# Designing a minibinder against Pcc1

An arginine stands out on the binding surface of the transcription factor Pcc1 from *Synchytrium*, where it meets two acidic side chains and a tyrosine of the starting binder. Beside it lie a largely hydrophobic helical face and an exposed strand edge.

Target sequence: MTSNASLPYKAELHIPFPTSRQAHIARTVLQVDKDPRPSESNKELAVLDGNVLHVIYRANSLKLARAAVNGFMDHVILVIQTLESFDDEAAI

Starting minibinder, 67 residues: MSLKETFERLKNNLITLTIKDYVFEMKPIFSEDGNEIVGYEYFRYVDGEKVVMDEEEFDEYLEKVLN

All structures and effects on binding described here are inferred by computation, and none has been observed experimentally. Each trial mutates the binder and compares it with the reference, the best design so far.

## 1. T6I and Y40F

Together, T6I and Y40F are disfavored by the calculation. In the binder's first helix, isoleucine cannot make threonine's hydrogen bond to the target's Pro16 backbone, and contact with target Phe17 also disappears. Phe40, on the binder's third strand, still meets target Val69, which suggests that the cost lies at position 6.

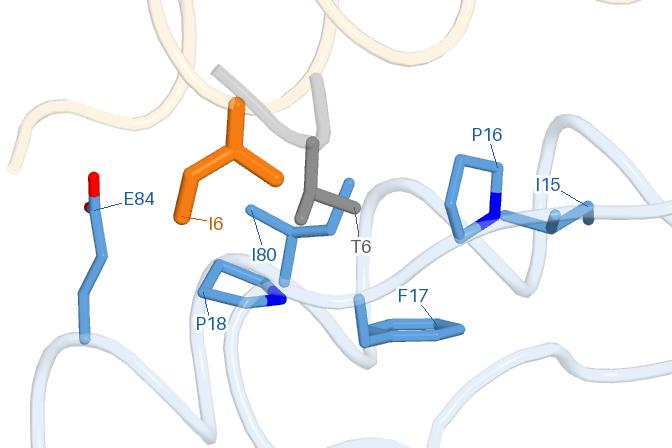
T6I near target Pro16, Phe17 and Ile80, with the old side chain gray, the new one orange and target residues blue. Here and below, any dashes link polar atoms that lie close in one sampled model; a bond that most other predictions lack is treated as absent in the text.

## 2. F7K and E36K

F7K with E36K leaves the ranking essentially unchanged, and neither is kept. Lys7, in the binder's first helix, trades packing against target Ile77 for a salt bridge to target Glu84, perhaps an even exchange. Binder loop position 36 has no lasting target contact in either form.

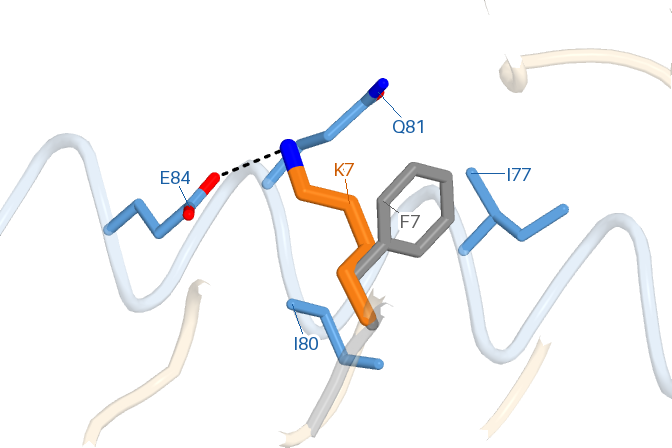
F7K beside target Ile77, Ile80 and Glu84.

## 3. T18Y and Y40N

T18Y and Y40N are predicted to be tolerated, without displacing the reference. On the binder's first strand, Tyr18 preserves backbone pairing with target Lys10 and adds a hydrogen bond to target Glu12. Binder Asn40 leaves target Val69 to bond with neighboring Asn70. The polar gains may simply offset the lost packing.

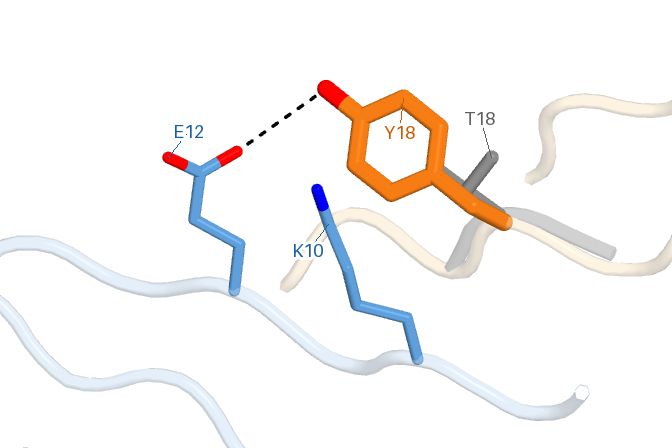
T18Y with target Lys10 and Glu12.

## 4. N13Q and Y40F

With N13Q and Y40F the modelled interface improves, and both enter the reference. The longer Gln13, in a binder loop, retains the hydrogen bond to the target's His14 backbone while reaching its Leu13 and Met73. Binder Phe40 now lies against target Arg66, Val69 and Asn70. Broader packing plausibly explains the gain, although neither mutation is isolated.

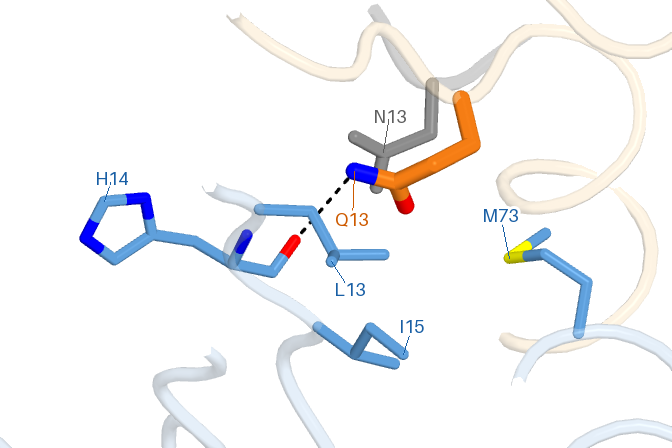
N13Q among target Leu13, His14 and Met73.

## 5. L10H

L10H ranks lower than the reference. From the binder's first helix, Leu10 fits against target Ile15, Val76 and Ile80. Histidine keeps only Val76 of these, while contacting target Met73 and hydrogen bonding to its backbone. That bond apparently fails to repay the cost of placing a polar ring in a hydrophobic patch.

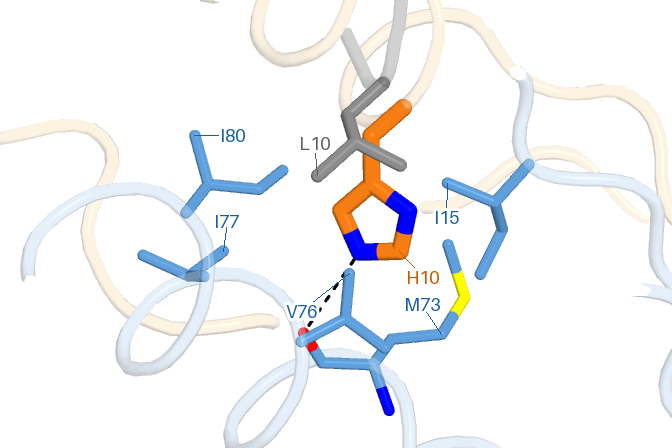
L10H facing target Ile15, Met73, Val76 and Ile80.

## 6. I15F and F30A

Combining I15F and F30A is predicted to destabilize the complex greatly. Phe15, on the binder's first strand, keeps isoleucine's partners and adds target Met73, whereas Ala30, on its second strand, no longer reaches target Ile77. Lost hydrophobic cover, crowding by the new ring, or both could be responsible.

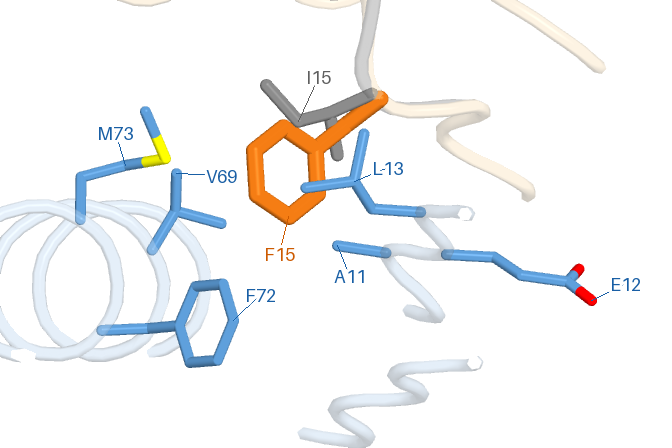
I15F against target Ala11, Leu13, Val69 and Met73.

## 7. I37W and L66K

The modelled interface deteriorates with I37W and L66K. Trp37, in a binder loop, spreads from target Met73 onto Asn70 and Asp74, but binder Leu10 and Gln13 both lose packing, suggesting that the bulky ring disturbs the fit. Position 66, in the binder's second helix, only grazes target Tyr9 before and after.

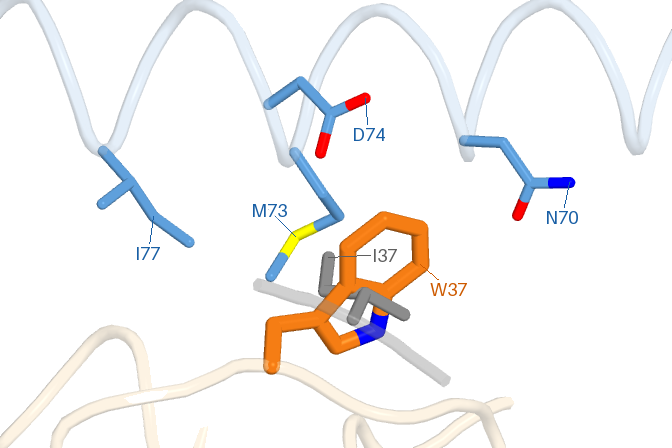
I37W beside target Asn70, Met73 and Asp74.

## 8. L10M and Q13S

The calculation disfavors L10M with Q13S. Binder Met10 exchanges the target's Ile15 and Ile80 for its Met73 and Ile77. The short binder Ser13 loses both the bond to the target's His14 backbone and the packing on its Leu13. Either change could account for the decline.

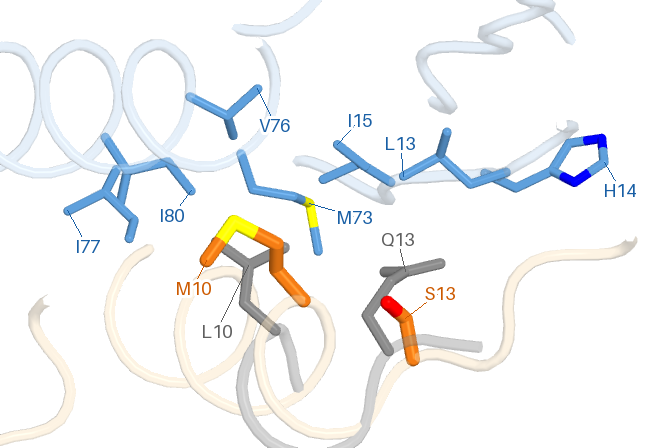
L10M and Q13S near target Leu13, His14, Ile15, Met73 and Ile80.

## 9. F7K and I19V

F7K paired with I19V is predicted to stabilize the complex, and both are carried forward. Binder Lys7 leaves target Ile77, lays its chain against Ile80 and forms a salt bridge with Glu84. Val19, on the binder's first strand, maintains contact with target Tyr9. Since F7K belongs to a neutral pair in trial 2, the gain may depend on I19V or on the altered background.

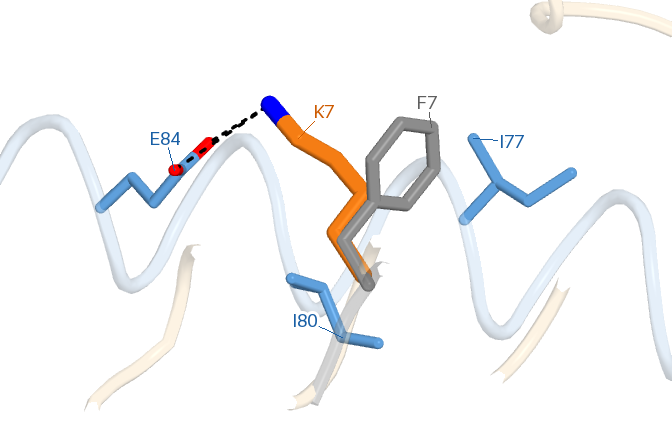
F7K with target Ile77, Ile80 and Glu84.

## 10. I15Y and F40W

I15Y and F40W rank far lower. Binder Tyr15 gains target Met73 but loses Ala11 and Val69, and binder Gln13 loses its packing. Binder Trp40 keeps its partners and adds a hydrogen bond to target Asn70. As in trial 6, an aromatic ring may fit poorly at position 15, though neither trial tests this alone.

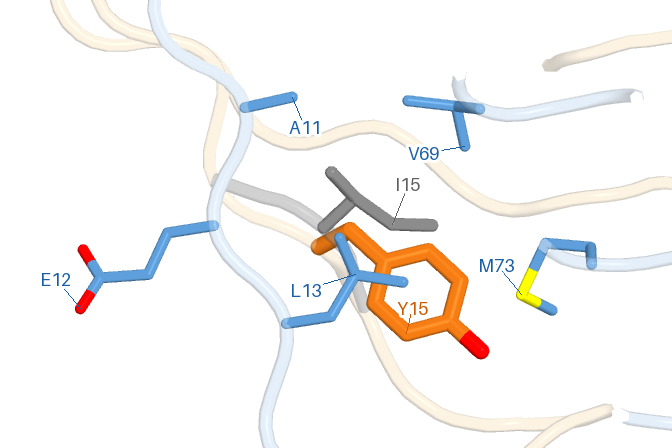
I15Y among target Ala11, Leu13, Val69 and Met73.

## 11. L17T and F30K

The pair L17T and F30K is predicted to be severely damaging. Position 17, on the binder's first strand, makes only marginal contact with either side chain, while binder Lys30 abandons target Ile77. The parallel with F30A suggests that this target isoleucine needs a hydrophobic partner, but L17T may contribute too.

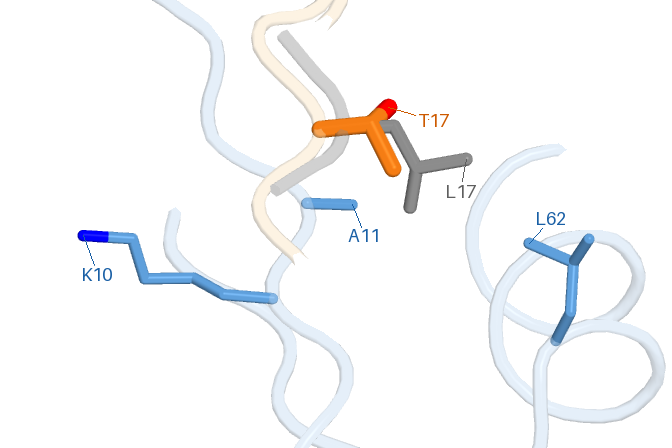
L17T near target Lys10, Ala11 and Leu62.

## 12. L3F and L17Q

L3F with L17Q is strongly disfavored. Phe3, in the binder's first helix, gives up target Ile80 for Asp87, and binder Gln17 remains at the fringe of the interface. Both polar replacements of binder Leu17 accompany large declines, so this leucine may support the binder's own fold, a possibility the contacts cannot establish.

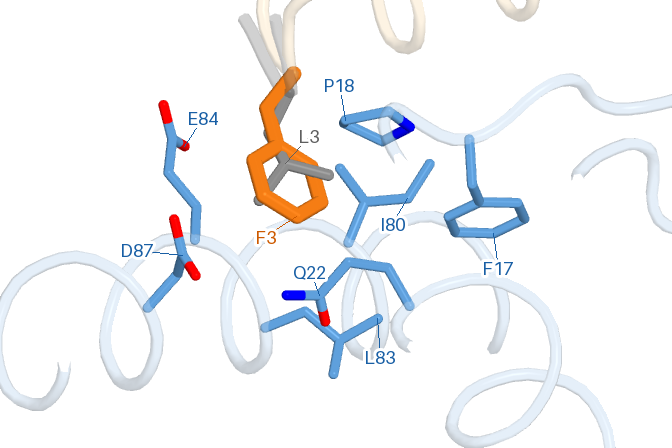
L3F beside target Pro18, Gln22, Ile80, Leu83 and Asp87.

## 13. F58Y

F58Y alone makes the modelled interface deteriorate sharply. Either ring, projecting from the binder's second helix, rests on target Leu62, so the contacts do not explain the result. One possibility is that the added hydroxyl is buried without a partner.

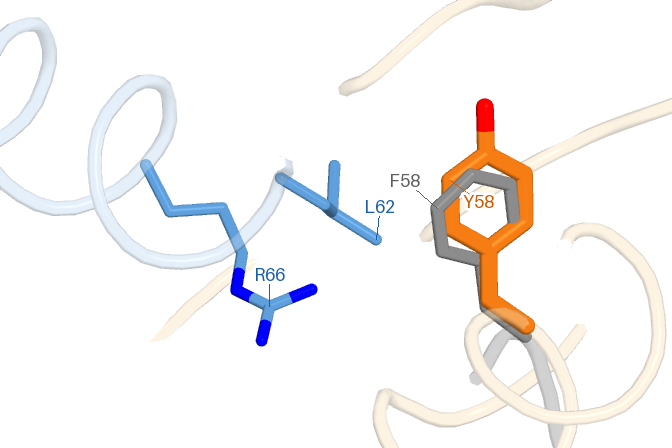
F58Y with target Leu62 and Arg66.

## 14. L66R

L66R is predicted to destabilize the complex. Binder Arg66 turns a glancing contact with target Tyr9 into a hydrogen bond. Such a bond may be worth less than the cost of replacing a hydrophobic leucine with a flexible, charged side chain.

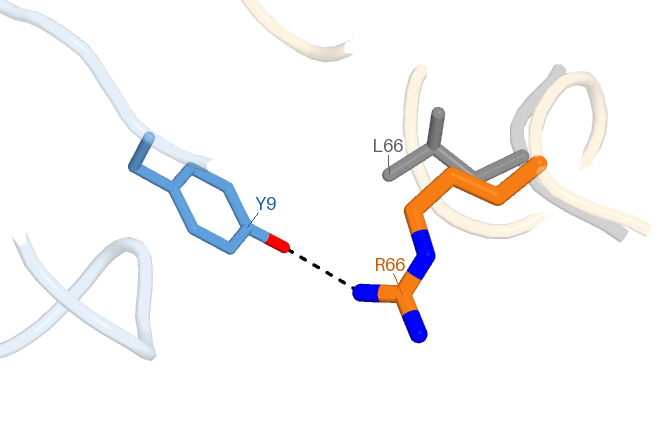
L66R next to target Tyr9.

## 15. T16N and L66E

The design carrying T16N and L66E ranks lower. Asn16, on the binder's first strand, preserves backbone pairing with target Glu12, and binder Glu66 bonds to target Tyr9, but the binder's Leu10, Gln13 and Ile15 each lose some packing. Charges of both signs at position 66 now accompany declines, consistent with a preference for leucine.

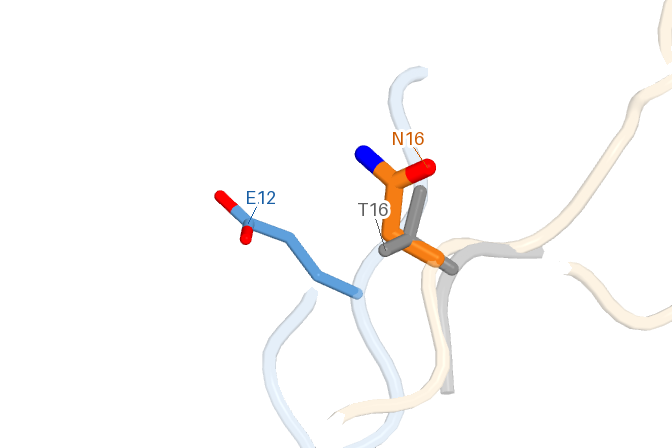
T16N opposite target Glu12.

## 16. K4R

K4R is predicted to be neutral and is not adopted. From the binder's first helix, lysine and arginine alike only brush target Glu84, so exchanging one positive charge for another probably changes little.

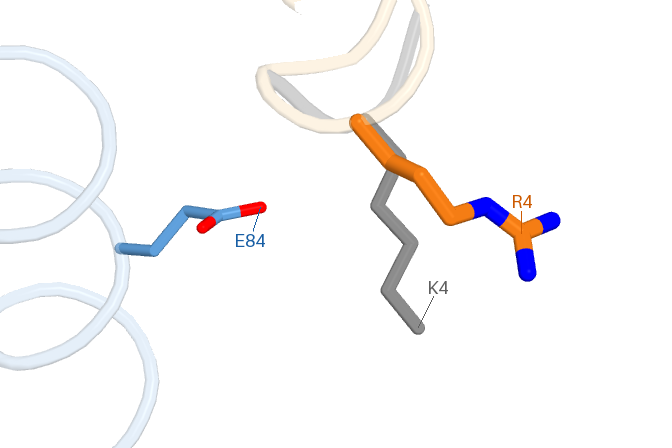
K4R near target Glu84.

## 17. I37V

I37V is favored by the calculation and is retained. Binder Val37 still packs against target Asn70 and Met73, and its backbone now hydrogen bonds to target Asn70 and Asp74, although binder Leu10 loses some packing. The smaller side chain may let the loop settle closer, which would also fit the decline when tryptophan occupies this position in trial 7.

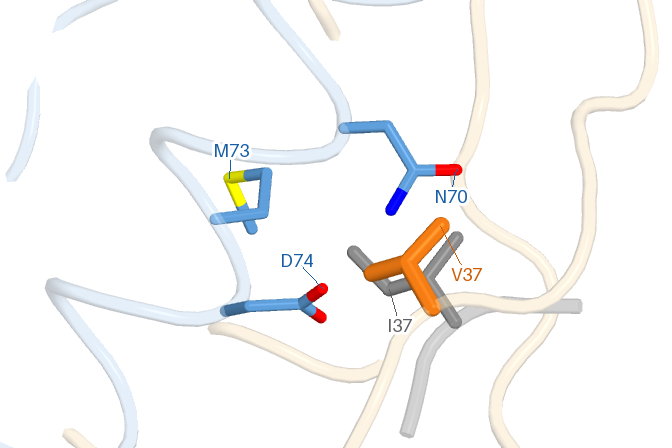
I37V against target Asn70, Met73 and Asp74.

## What the target wants from a binder

The best design combines F7K, N13Q, I19V, I37V and Y40F. It ranks far higher than the starting design, and its interface is predicted with confidence.

Final sequence: MSLKETKERLKNQLITLTVKDYVFEMKPIFSEDGNEVVGFEYFRYVDGEKVVMDEEEFDEYLEKVLN

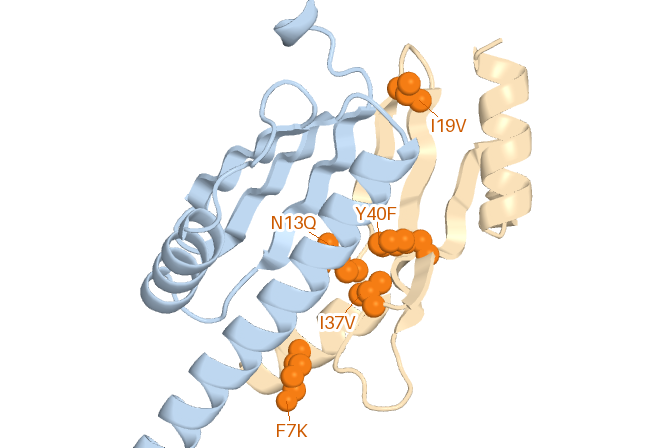
The final complex, with the target pale blue, the binder pale orange and side chains that differ from the start as orange spheres.

The predictions favor a binder that pairs with the target's strand edge while covering its hydrophobic helical face. Binder positions 16 and 18 supply backbone bonds to target Glu12 and Lys10. Aliphatic side chains suit binder positions 3, 10 and 15, while phenylalanines at 30, 40 and 58 cover target Ile77, Val69 and Leu62, respectively.

Around this core, the preferred polar contacts come with packing: a glutamine at 13 reaching the target's His14 backbone, a lysine at 7 meeting its Glu84, and a compact valine at 37 whose backbone bonds to the target helix. The binder's Tyr42, Glu55 and Asp59 engage target Arg66, although no trial varies them.

The calculations argue most directly against histidine at binder position 10, tyrosine at 58 and arginine at 66. Paired mutations caution, less decisively, against aromatic bulk at 3, 15 or 37, polar residues at 17, a short side chain at 13, and removal of the binder's Thr6 or Phe30. An extra hydrogen bond bought at the expense of hydrophobic fit is generally not predicted to be advantageous.